Biochemist: The target is a HutD family protein from Komagataeibacter.

Target sequence: MTPRVFSIQTLPVSAWKNGQGITRTLTDAPGWRVSIATIDRSCPFSTYSGMQRQQALLSGDGLELITPTHESLQLERAGPVLSFSGAVPLTCRLKGGAVTVLNVMFVPDRFPHAGIRSVTTAFLPDAIQDTIIVPVRGSWRVTCINNVVRHVTTGNIMRGRIQYIAPIADHDTLCYVASSCM

Starting binder: MIVLDSDEEGERFFRMLRKVQKFLGGRPIETNREFIRALERLAKDKGDEEAREIAREAKRKAR

Structural biologist: The structures and every shift in binding are computational predictions, unconfirmed by measurement.

Biochemist: What comes of changing the binder's aspartate 7 to isoleucine and phenylalanine 13 to leucine?

Structural biologist: Predicted affinity is far lower, with no reliable pose. These first-helix residues only graze the target's Pro167 and Leu124, respectively, so their contacts don't explain it.

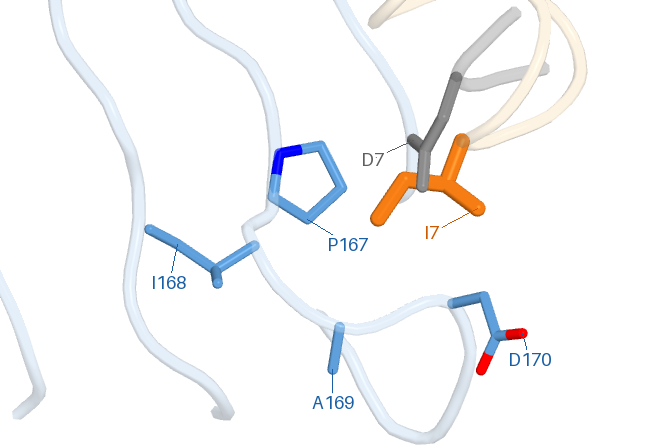
Aspartate 7 to isoleucine near Pro167 and Asp170, with the old side chain gray, the new orange and target residues blue. These views use one predicted model apiece and draw its polar contacts as dashes; the text follows the consensus of the predictions, so the two can differ.

Biochemist: And isoleucine 2 to tryptophan, arginine 18 to tyrosine and proline 28 to phenylalanine?

Structural biologist: This candidate scores far below the working design and cannot be placed confidently. Originally, Ile2 pairs backbones with target Leu124, Arg18 brushes target Asn147, and Pro28 rests on target Ile145. The aromatics may be too bulky.

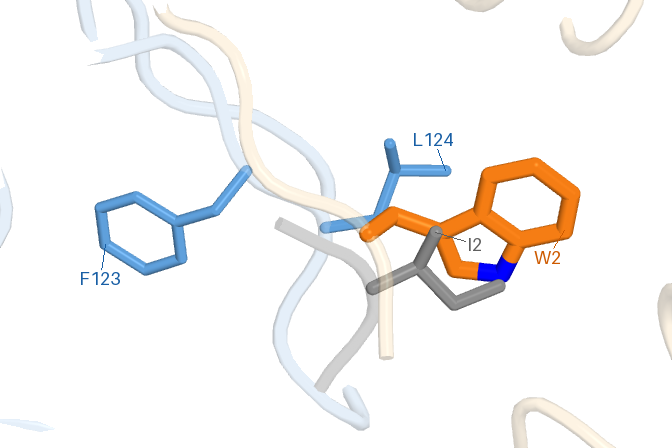
Isoleucine 2 to tryptophan, overlaid on the earlier pose near target Phe123 and Leu124.

Biochemist: What about glycine 10 to aspartate with phenylalanine 35 to tryptophan?

Structural biologist: Predicted affinity is much lower, and the pose uncertain. Gly10's backbone hydrogen-bonds to target Tyr164, while Phe35, in the second helix, lies against target Leu124. Either site may lack room for more.

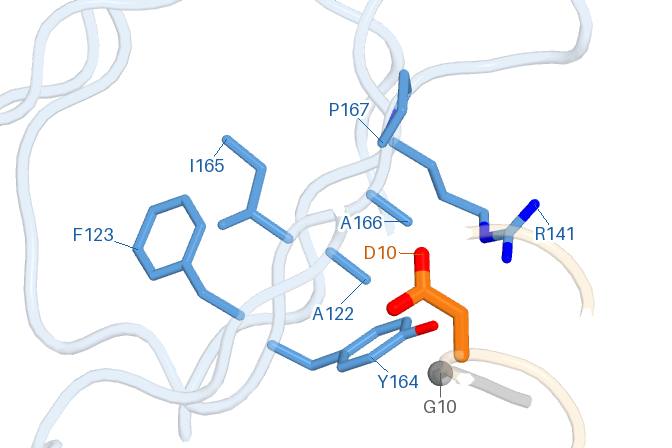
Glycine 10 to aspartate, overlaid on the earlier pose near target Tyr164 and Ala166.

Biochemist: Glycine 10 to leucine, glutamate 11 to aspartate and arginine 63 to glutamine?

Structural biologist: They score far below the working design, without a dependable pose. Leucine could also crowd position 10, and aspartate may be too short for Glu11's salt bridge to target Arg141. Arg63 has no lasting contact.

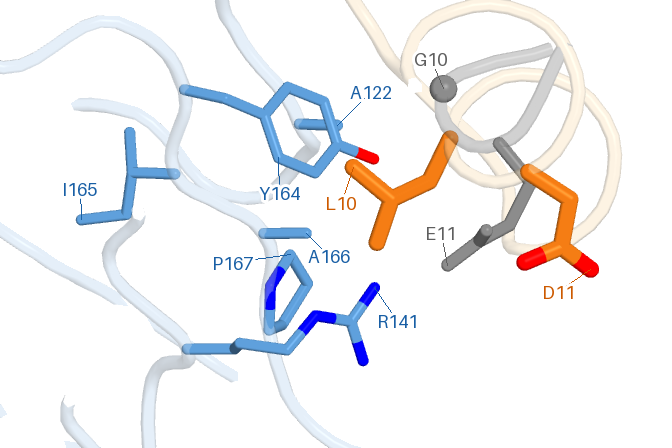
Glycine 10 to leucine and glutamate 11 to aspartate, overlaid on the earlier pose near target Arg141 and Tyr164.

Biochemist: How about leucine 4 to threonine, aspartate 7 to glutamate and glutamate 30 to glutamine?

Structural biologist: Predicted affinity ends up far lower, with no clear placement. Loop residue Leu4 had nestled against target Ala122 and Leu124, and Glu30 had a salt bridge to target Arg161. The blame can't be apportioned.

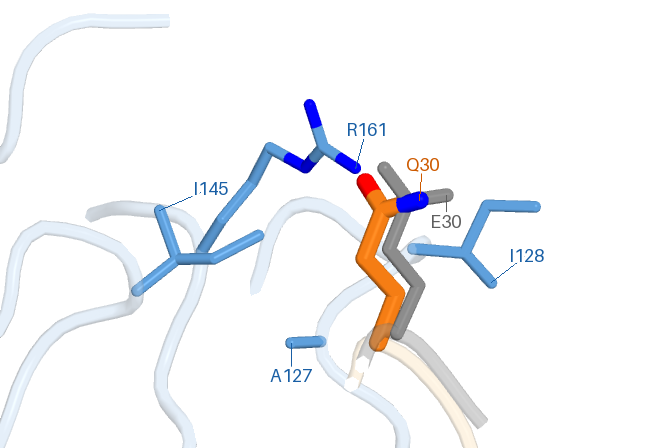
Glutamate 30 to glutamine, overlaid on the earlier pose near target Ile128 and Arg161.

Biochemist: Leucine 17 to methionine and asparagine 32 to serine?

Structural biologist: Predicted affinity is about level, so neither is adopted. Methionine leans on target Gln163 as leucine does. Serine keeps the backbone hydrogen bond to target Asp126 but loses asparagine's side-chain bonds to it and Leu124. New Asp126 contacts from binder Met1 and Thr31 may compensate.

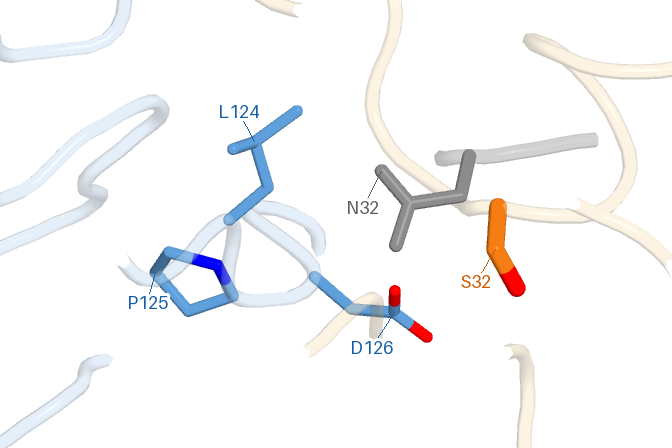
Asparagine 32 to serine beside target Leu124, Pro125 and Asp126.

Biochemist: What follows from leucine 4 to glutamate and aspartate 5 to serine?

Structural biologist: The pair scores far below the working design, and no convincing pose emerges. Asp5 only skims target Thr121, whereas glutamate puts charge where leucine made nonpolar contacts, a plausible cost.

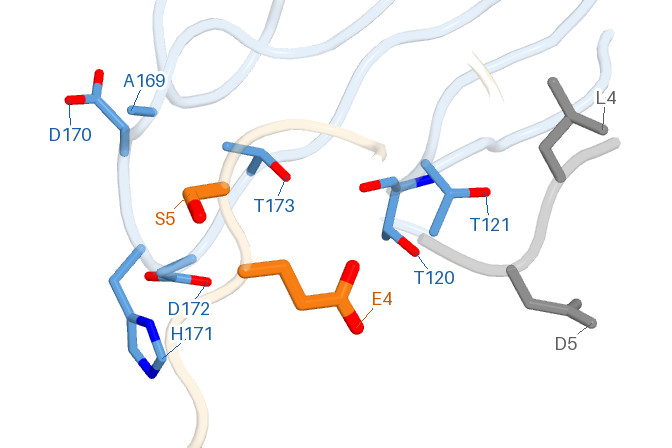
Leucine 4 to glutamate and aspartate 5 to serine, overlaid on the earlier pose near target Thr121 and Asp170.

Biochemist: And leucine 4 to glutamine with phenylalanine 14 to leucine?

Structural biologist: Predicted affinity is far lower, leaving the pose unresolved. Position 4 turns polar, and the helix loses the ring covering target Thr143 and Tyr164. Either could matter.

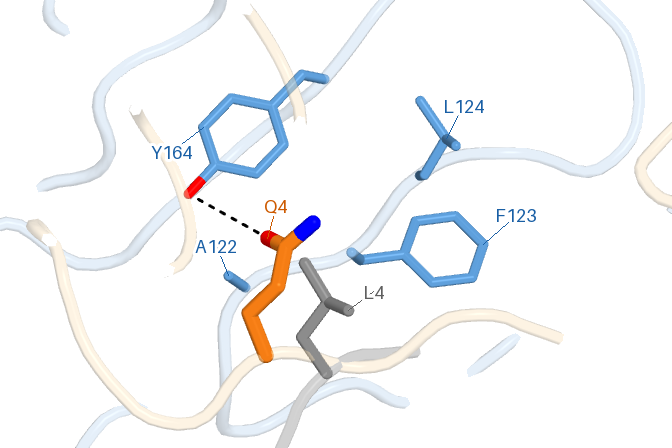
Leucine 4 to glutamine near target Ala122 and Leu124.

Biochemist: Methionine 1 to isoleucine and phenylalanine 35 to tyrosine?

Structural biologist: That scores far below the working design, with no trustworthy pose. Flexible Met1 settles among target Arg117, Phe123, Pro125 and Val177, where branched isoleucine may fit poorly. Tyrosine adds a hydroxyl to the ring facing target Leu124.

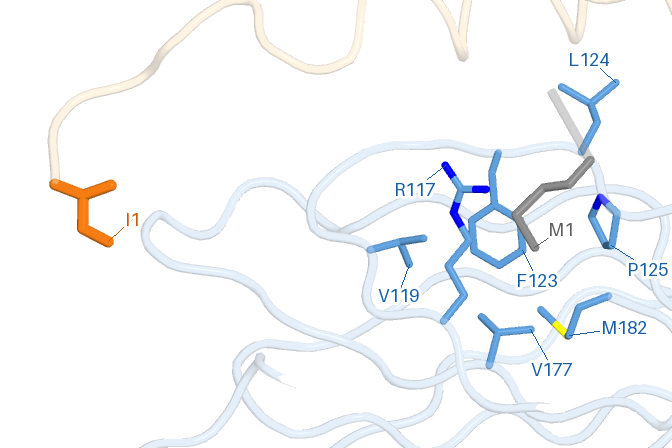
Methionine 1 to isoleucine, overlaid on the earlier pose near target Phe123, Pro125 and Val177.

Biochemist: What about methionine 1 to arginine and aspartate 7 to valine?

Structural biologist: Predicted affinity is lower. Arginine reaches target Asp126 and Met182, but abandons methionine's packing and sits near the like charge of target Arg117. Valine gains contact with target Pro167 and Asp170, while backbone bonds to target Ala122 and Ala127 disappear. The losses apparently dominate.

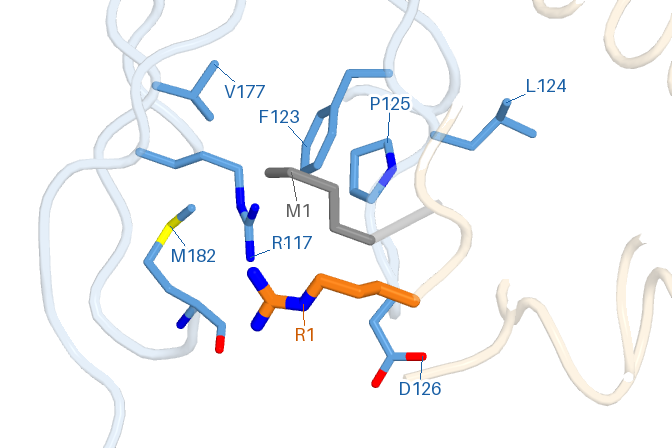
Methionine 1 to arginine near target Arg117, Asp126 and Met182.

Biochemist: Methionine 1 to glutamine, glutamate 11 to arginine and leucine 17 to isoleucine?

Structural biologist: Together they score far below the working design and yield no firm pose. Glutamine is polar for Met1's largely greasy site, arginine might repel target Arg141, and isoleucine reshapes the contact with target Gln163.

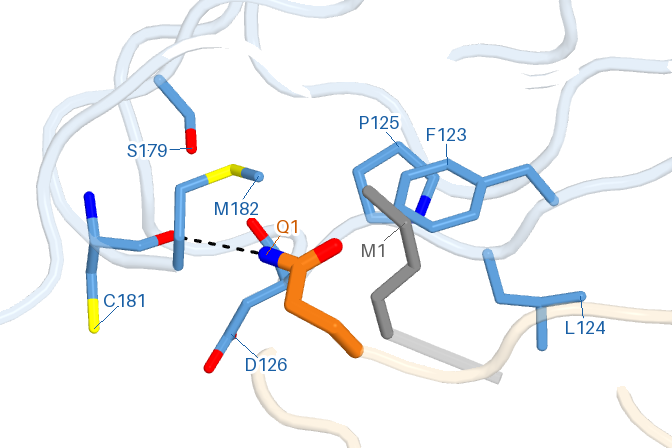
Methionine 1 to glutamine near target Phe123, Pro125 and Met182.

Biochemist: How do aspartate 7 to threonine and glutamate 30 to alanine fare?

Structural biologist: Predicted affinity is far higher, and this becomes the working design. Thr7 lightly touches target Ala122, Tyr164, Ala166 and Pro167. Ala30 gives up the Arg161 salt bridge but still pairs backbones with target Ala127 and Ile128, so that bridge looks dispensable. Binder Glu11 gains packing and hydrogen bonding with target Tyr164. The binder may seat better, though neither edit earns sole credit.

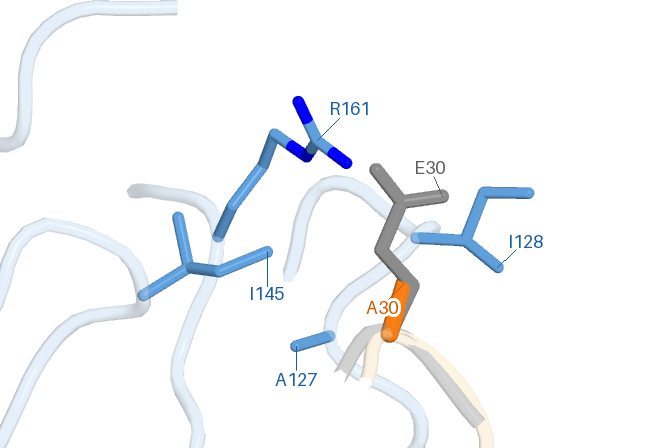
Glutamate 30 to alanine near target Ala127, Ile128 and Arg161.

Biochemist: From there, leucine 4 to alanine and glutamate 11 to isoleucine?

Structural biologist: The candidate scores far below the new working design, its placement doubtful. Alanine offers less surface to target Ala122 and Phe123, and isoleucine cannot make glutamate's side-chain bonds to target Arg141 and Tyr164.

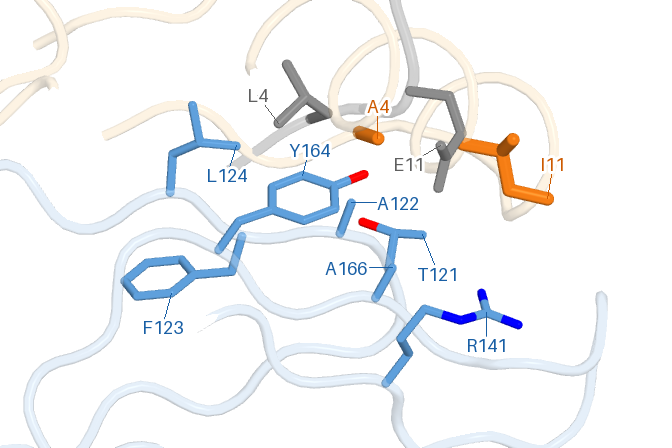
Leucine 4 to alanine and glutamate 11 to isoleucine near target Ala122, Arg141 and Tyr164.

Biochemist: Serine 6 to asparagine and alanine 30 to glutamate?

Structural biologist: Predicted affinity is much lower, without a credible pose. Ser6 only brushes target Thr121 and Ala122. Restoring charge beside the target's nonpolar Ile128 may be costly, although the starting design accommodates it.

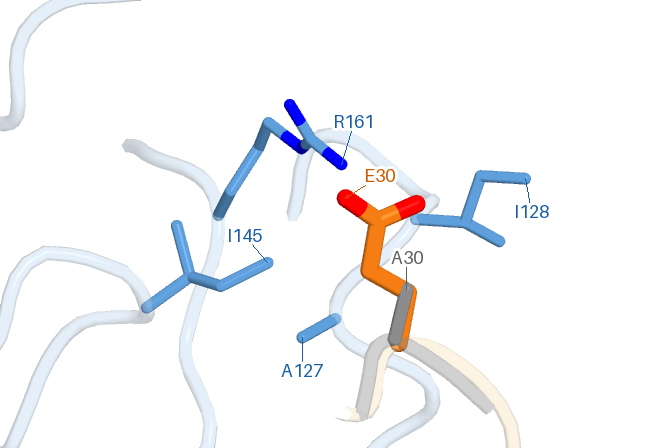
Alanine 30 to glutamate, overlaid on the earlier pose near target Ile128 and Arg161.

Biochemist: And isoleucine 2 to arginine with valine 3 to leucine?

Structural biologist: They score far below the working design, with no settled pose. Val3 sits against target Val119 and Phe123. Replacing both beta-branched residues might disturb the extended backbone that pairs with target Leu124.

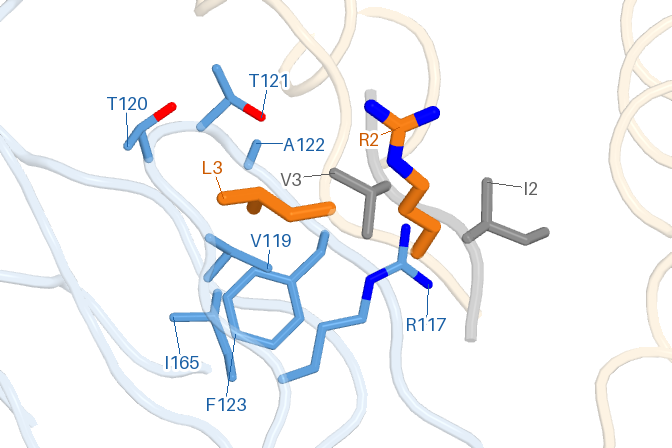
Isoleucine 2 to arginine and valine 3 to leucine, overlaid on the earlier pose near target Val119 and Phe123.

Biochemist: What about aspartate 5 to lysine, proline 28 to lysine and lysine 61 to leucine?

Structural biologist: Predicted affinity is higher, and all three join the working design. Loop residue Lys28 keeps proline's contact with target Ile145 and adds a hydrogen bond to target Asn147, a possible source of the gain. Lys5 still only grazes target Thr121, and third-helix position 61 makes no steady contact.

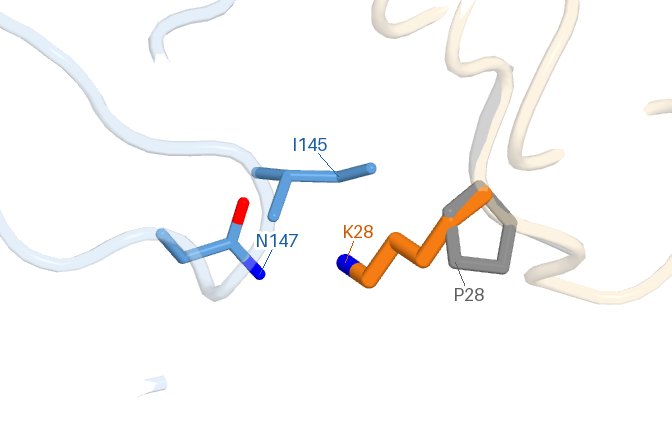
Proline 28 to lysine beside target Ile145 and Asn147.

Biochemist: Serine 6 to asparagine and alanine 30 to leucine?

Structural biologist: This scores above the working design and replaces it. Leu30 retains the backbone pairing and extends nonpolar contact from target Ile128 to Ile145. Asn6 grazes target Asp170, Thr7 now hydrogen-bonds to it, and Lys28 bonds to target Ile145's backbone, while Glu11's salt bridge goes. Since Asn6 is tolerated here, glutamate 30 seems the likelier culprit in its earlier pairing.

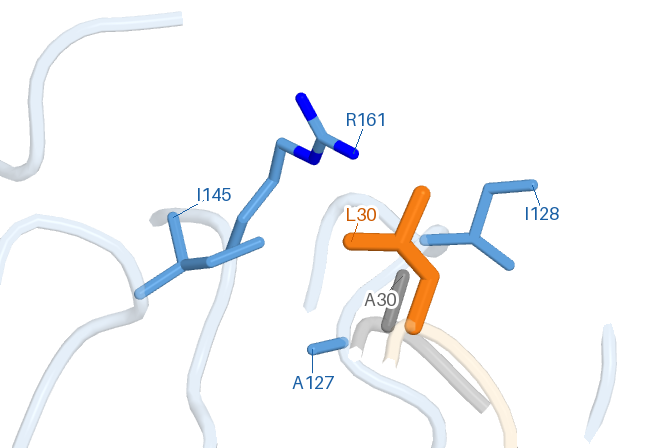
Alanine 30 to leucine near target Ile128 and Ile145.

Biochemist: Which design is best overall?

Structural biologist: That one, with a confident pose and predicted affinity far higher than the start's. It carries Lys5, Asn6, Thr7, Lys28, Leu30 and Leu61.

Its sequence: MIVLKNTEEGERFFRMLRKVQKFLGGRKILTNREFIRALERLAKDKGDEEAREIAREAKRLAR

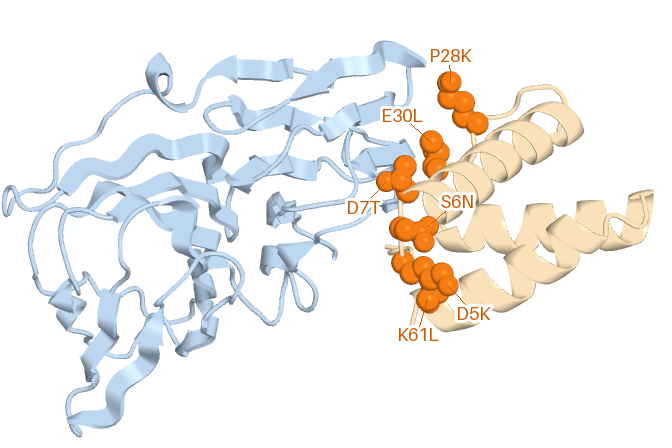
The final complex, target pale blue and binder pale orange, with side chains changed from the start as orange spheres.

Biochemist: What does this target want from a binder?

Structural biologist: The predictions favor backbone pairing along two loop stretches: binder positions 2 and 4 with target Leu124 and Ala122, and position 30 with target Ala127 and Ile128. Around these, they favor methionine at 1 and valine at 3 against target Phe123, leucine at 4, and leucine at 30 across target Ile128 and Ile145.

In the first helix, they favor threonine at 7 for target Asp170, glycine at 10, and Glu11 and Phe14 against target Tyr164. Lysine suits position 28 beside target Ile145, while 17 and 32 tolerate some variation.

They argue against polar or charged residues at 1 and 4, side chains at 10, and probably glutamate at 30. Every edit comes with others, so these individual preferences remain inferences.